Q: What is the starting design, and how does it sit on its target?

A: It is a nanobody directed at an Smr domain-containing protein from a marine sediment metagenome. The structures are predictions, and computation also decides whether a change strengthens, weakens or maintains binding.

Target: MVKVDLHGLTLADAVSEVDREINHNFIQEIEDRRIEFVTGWGNVLQPGVREYLSEHPLVKEIRADGASLRILLEDL

Starting nanobody: QVQLQESGGGLVQAGGSLRLSCAGSGRTDDINFVAWFRQAPGKEREFVSSIDFSDDKKVYRDSVKGRFTIARDNAANAVYLQMNSLKPEDTAVYYCAALSYLFLKSYWGQGTQVTVSS

A model of the two together, with the target as the first chain:
Amino acid sequence: MVKVDLHGLTLADAVSEVDREINHNFIQEIEDRRIEFVTGWGNVLQPGVREYLSEHPLVKEIRADGASLRILLEDL
Amino acid sequence: QVQLQESGGGLVQAGGSLRLSCAGSGRTDDINFVAWFRQAPGKEREFVSSIDFSDDKKVYRDSVKGRFTIARDNAANAVYLQMNSLKPEDTAVYYCAALSYLFLKSYWGQGTQVTVSS
């Protein structure tokens, strides 16, 4: 499972990185449909990234797991 | 802010073709990404194809590669899904979805029925 470290980024930079990783997964047709985003424990980054992911059509599931968000992407 | 309407569905025999249209209205200039999904009775909705407007990259579900083609028409403010060599297992309601990065929102159409008979 790909792990992407977002901690320490602004929300805008974190959302941009999330979008880049999702697009990379689909364009490269990566077999593993799971991605972990490490957000840390702050009250800005994890809620903001979760909100974006909830609106993304390619995201099937979102699970918060401590300082991370784990997503399941649509199948190819 | 954005409204999507699918059209072009219908009944077709196996091996036939249909072209679906996803027409957008409202504030469509901020749409960055469009995808087609489908849902058959009793099944979960599934991804079919997508197009990213920033680089024109296109992605297809494996079962439709070589048979379906997604394309953007900026002048008509629409995205099309050309479906060739249709099979009974392609029978579903087809939905288009758009994502706006500016508003962090997705928009969904009402769907168009595609029925492929053998």

Numbering runs sequentially along each chain, without an antibody scheme. The binder's framework residues F37, F47 and W108 cover a target surface that includes F26, P57, L58 and L76. CDR2 meets the target helix bearing N23 and I27, while CDR3 reaches target D19, Y52 and E55.

Q: Binder S106, in CDR3, hydrogen-bonds to target E55 and rests against P57. What does S106E do?

A: The variant is far less likely to bind, by the model, and has no reliable pose. Glutamate probably crowds a site suited to a small hydroxyl and repels target E55.

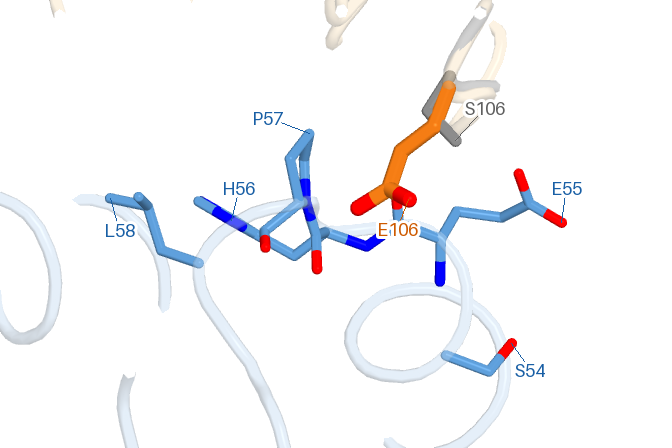
S106E laid onto the earlier pose near target E55 and P57, with the old side chain gray, the new one orange and target residues blue. Dashes in these pictures mark polar contacts in a single prediction; the text goes by what most predictions agree on, which may be fewer bonds.

Q: In CDR3, Y101 touches target D19 and L104 touches target Y52. What about Y101F with L104P?

A: The pair is computed to be neutral, so the start remains the incumbent, the best design so far. Both contacts survive and F101 also reaches target Y52, though binder S106 leaves P57. Neither the hydroxyl nor the leucine seems essential here.

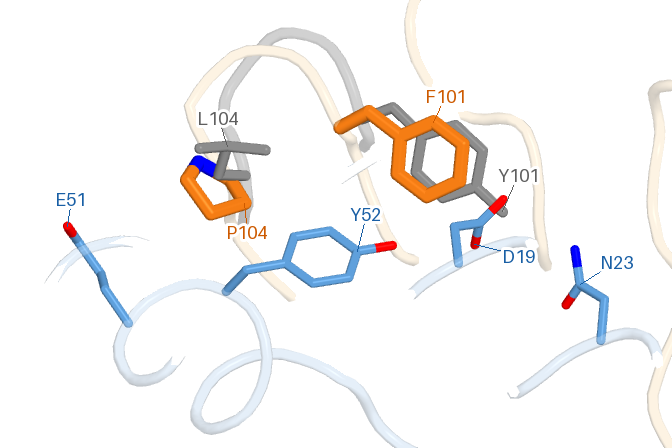
Y101F and L104P beside target D19 and Y52.

Q: F33 in CDR1 lies against target L58, and K57 in CDR2 against target I27. How do F33L and K57E fare?

A: They are predicted to stabilize the complex, and this variant becomes the incumbent. The new residues keep the same partners, so the contacts neither explain the gain nor show which substitution supplies it.

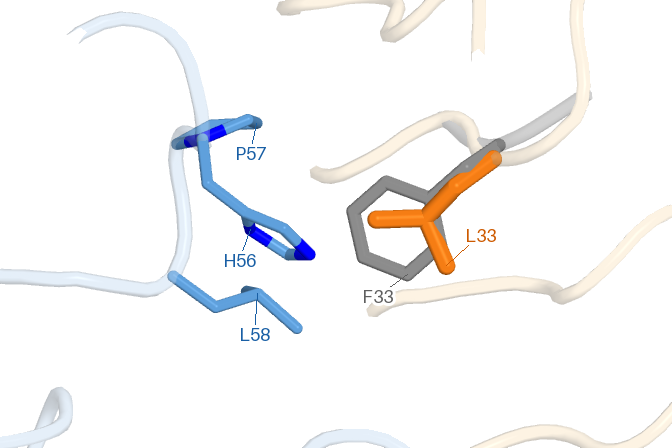
F33L beside target H56, P57 and L58.

Q: CDR3's L99 sits against target Y52, H56 and P57. What happens with L99Q?

A: It is computed to be strongly unfavorable. Glutamine hydrogen-bonds to target Y52 and still meets H56 and P57, while binder L33 loses target L58. A polar amide seems a poor replacement for hydrocarbon among these rings.

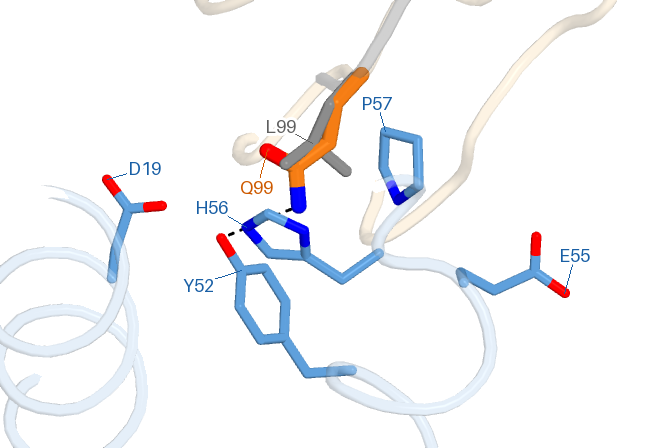
L99Q with target Y52, H56 and P57.

Q: V59 in CDR2 contacts target F26 and I27. What if V59T is combined with L99I, at the leucine facing those rings?

A: The pair is predicted to destabilize the complex greatly. T59 hydrogen-bonds to the target's F26 backbone but loses I27, I99 keeps leucine's partners, and binder Y101 loses a contact with target V15. Added polarity at 59 or altered branching at 99 could be responsible.

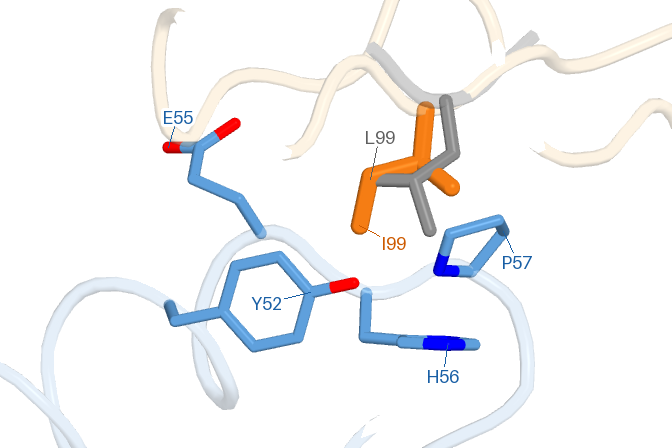
L99I with target Y52, H56 and P57.

Q: And L99F, at the same site by target Y52, H56 and P57?

A: Predicted binding is about unchanged, and leucine stays. Phenylalanine keeps those partners and adds target E55, but binder D52 loses its hydrogen bond to target N23, and binder A97 leaves P57. The site apparently accepts a larger nonpolar group without rewarding it.

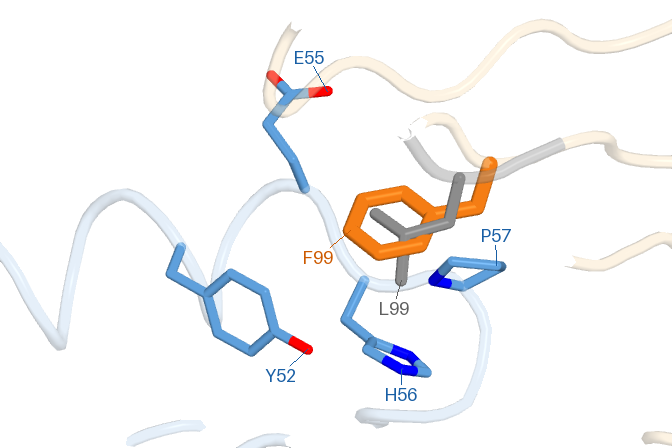
L99F with target Y52, E55, H56 and P57.

Q: Binder L33 touches target L58, and S106 bonds to target E55. What comes of L33H with S106Y?

A: By the model, this variant is much less likely to bind. No dependable pose emerges. Tyrosine may be too bulky for the serine's place, though the polar histidine could contribute.

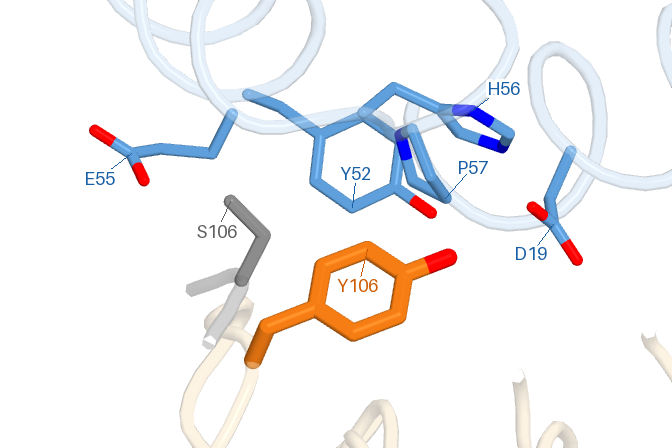
S106Y near target E55, H56 and P57.

Q: What about pairing L99Q, by the target's rings, with S100V, at a CDR3 serine without steady target contact?

A: The combination is computed to be unfavorable, though less so than L99Q alone. Q99 retains target H56 and P57 but loses Y52, and binder L33, A97 and S106 each give up a contact. V100 makes no lasting contact either, so the milder penalty is unexplained.

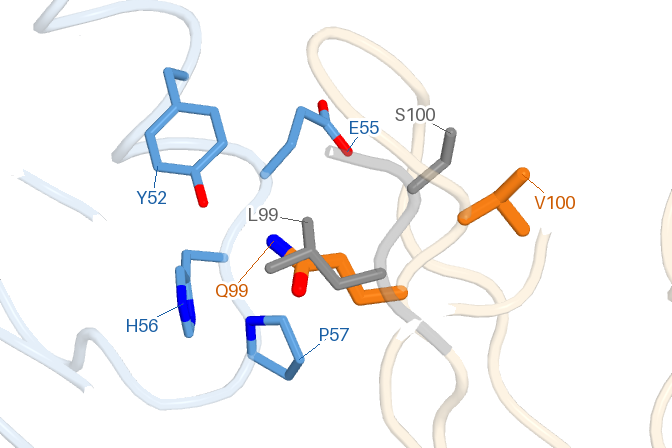
L99Q and S100V near target Y52, H56 and P57.

Q: V59 meets target F26 and I27, while K105 in CDR3 only grazes target E55. How do V59N and K105Y do?

A: A large destabilization is predicted, with no trustworthy pose. As with threonine, a polar group at 59 may suit its oily neighbors poorly, but K105Y's share is unknown.

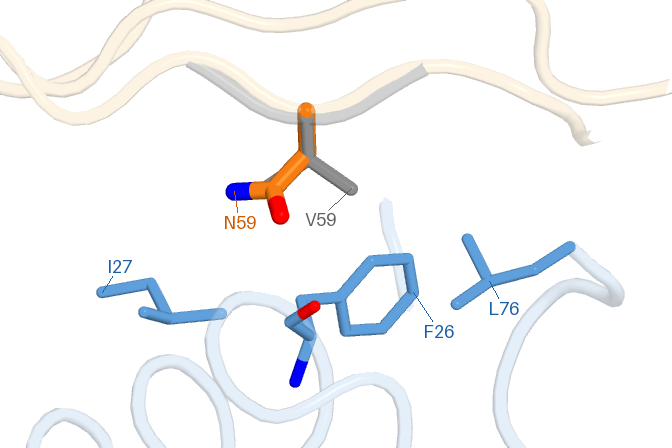
V59N laid onto the earlier pose near target F26, I27 and L76.

Q: In CDR3, A97 touches target P57, and Y101 lies along target V15, S16 and D19, bonding to the S16 backbone. What of A97W with Y101M?

A: Together they are computed to be highly unfavorable. The binder shifts: W97 still touches target P57, M101 meets target A12 and V15, and binder N32 bonds to target D19 and Y52. Framework F37 and F47 lose target E74 and F26, respectively. Tryptophan's bulk may force the move, although it is not tested alone.

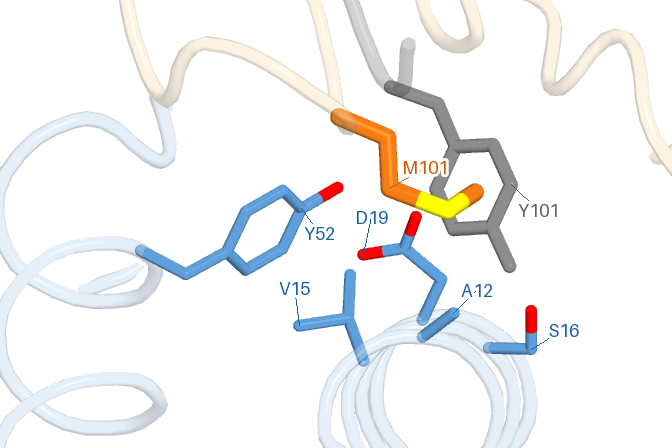
Y101M with target A12, V15, S16 and D19.

Q: S54 in CDR2 has no stable target contact, and L104 touches target V15 and Y52. What do S54D and L104P give?

A: The variant is about as likely to bind, by the model, and is not carried forward. P104 meets target E51, Y52 and E55, while D54 approaches the like-charged target D19. New packing may offset repulsion, or both may matter little.

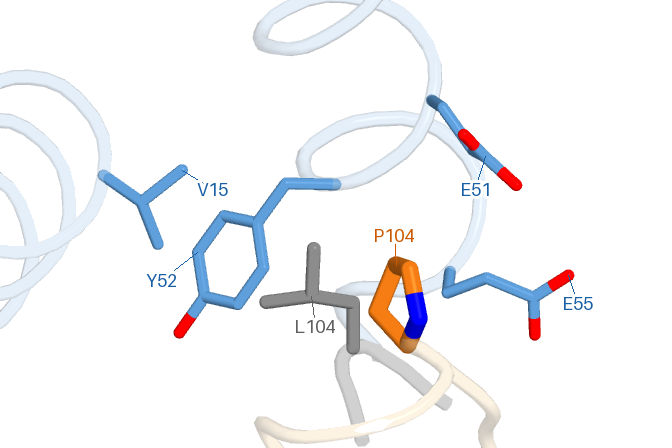
L104P with target V15, E51, Y52 and E55.

Q: What if L99E and S106N replace the leucine against target Y52, H56 and P57 and the serine bonded to target E55?

A: The complex is predicted to be severely destabilized, and its pose is uncertain. A charge among the rings and a larger residue at 106 are both plausible causes.

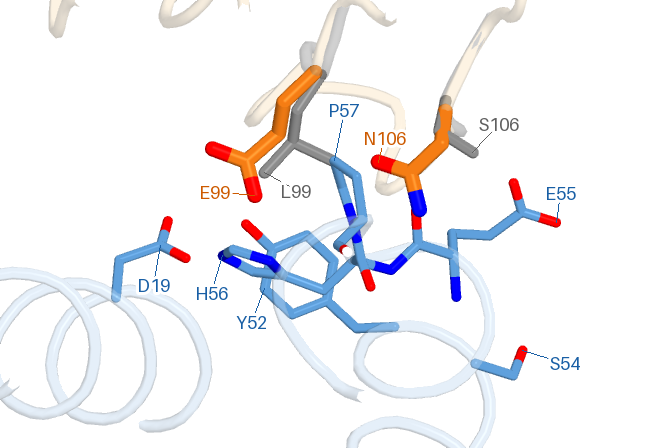
L99E and S106N laid onto the earlier pose near target Y52, E55, H56 and P57.

Q: A35 in CDR1 just brushes target L58. How does A35W fare with L99H, at the ring-facing leucine?

A: Binding is less likely, by the model. W35 covers target H56, P57 and L58, while H99 keeps Y52, bonds to target D19 and leaves H56 and P57. Binder L33, D52 and A97 lose contacts too, so tryptophan may be displacing useful packing.

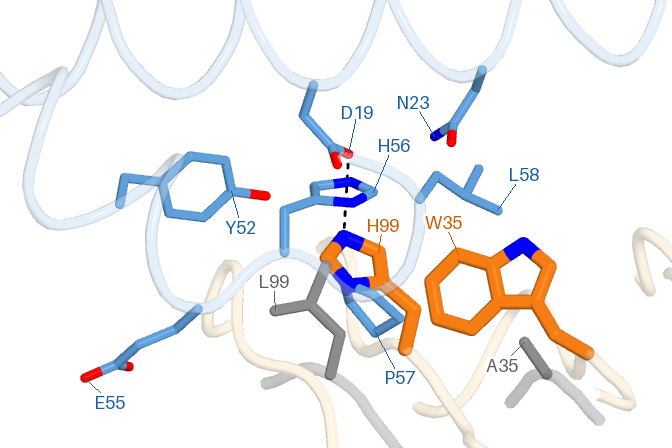
A35W and L99H with target D19, Y52, H56, P57 and L58.

Q: What does L104M do by itself, where leucine touches target V15 and Y52?

A: It is computed to be favorable and yields the new incumbent. Methionine keeps both partners and reaches target L11, while binder Y101 trades target V15 for a hydrogen bond to N23. The longer, flexible chain probably covers this nonpolar patch better.

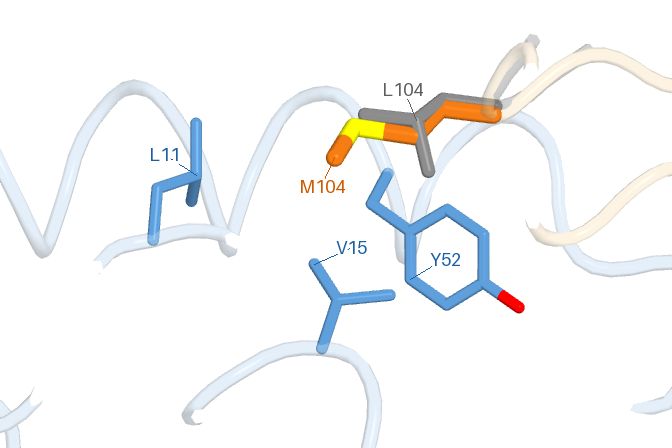
L104M with target L11, V15 and Y52.

Q: And V59I, at the valine against target F26 and I27?

A: This variant is far less likely to bind, by the model. The pose moves, with I59 meeting target N23, F26 and L58 but losing I27, and the framework losing contacts with target E74 and F26. Isoleucine is nonpolar too, so size and shape appear to matter alongside polarity.

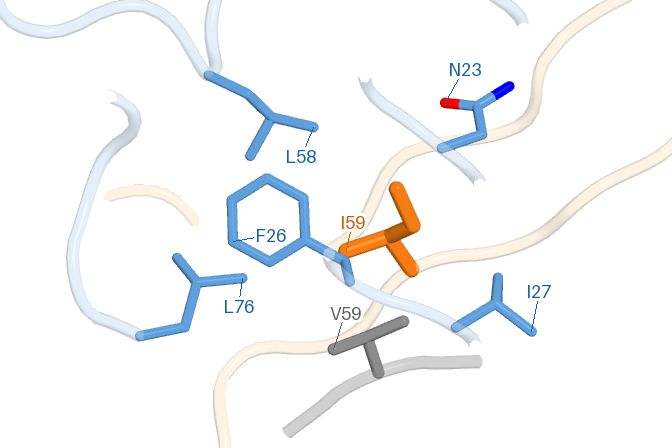
V59I with target N23, F26, I27 and L58.

Q: D52 in CDR2 hydrogen-bonds to target N23, and L102 in CDR3 has no consistent target contact. What about D52F with L102K?

A: The pair is predicted to stabilize the complex and becomes the incumbent. F52 lies against target N23, F26, I27 and L58, as binder L33 loses its hold on L58. K102 stays off the target. Covering nonpolar surface with a ring is the likely benefit, though the substitutions are not separated.

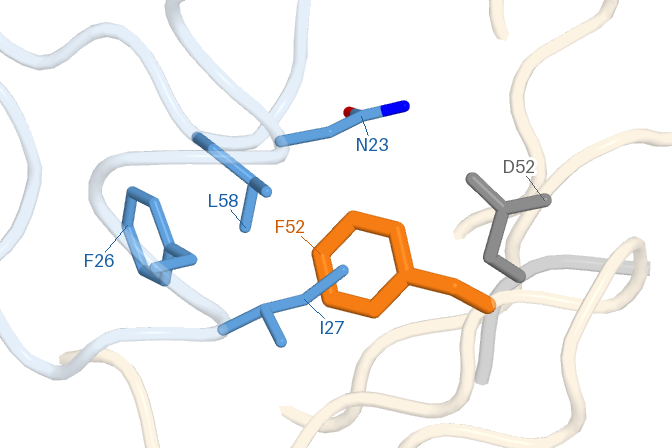
D52F with target N23, F26, I27 and L58.

Q: Binder L33 now only skims target N23, H56 and L58. What does L33K do?

A: It is computed to be very unfavorable, leaving no credible pose. Even a lightly contacting position may sit too near the interface to accommodate a charge.

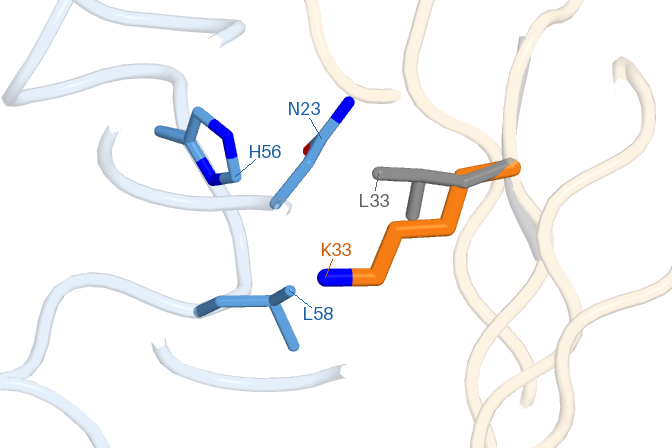
L33K laid onto the earlier pose near target N23, H56 and L58.

Q: Which design is best overall?

A: The incumbent carrying F33L, D52F, K57E, L102K and L104M. By the model, it is far more likely to bind than the start, and its interface is predicted with confidence.

Final nanobody: QVQLQESGGGLVQAGGSLRLSCAGSGRTDDINLVAWFRQAPGKEREFVSSIFFSDDEKVYRDSVKGRFTIARDNAANAVYLQMNSLKPEDTAVYYCAALSYKFMKSYWGQGTQVTVSS

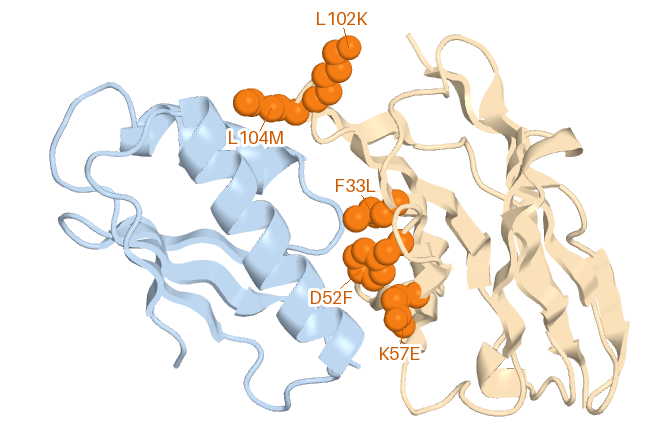
The whole final complex, with the target pale blue, the binder pale orange and side chains that differ from the start as orange spheres.

Q: What does this target want from a binder?

A: The predictions favor nonpolar coverage that fits closely. Target F26, I27 and L58 are served by binder F47, a ring at 52 and valine specifically at 59. Target Y52, H56 and P57 suit leucine or phenylalanine at 99, and the L11 and V15 patch suits methionine at 104. A small serine at 106 supplies hydrogen bonding to target E55. Binder F37 and W108 on target P57, and the salt bridge from binder K65 to target E29, are retained but untested.

The predictions argue against polar or charged residues at binder positions 33, 59 and 99, and against enlarging 59 or 106. Tryptophan at 35 or 97 also looks risky, though that evidence comes only from paired substitutions.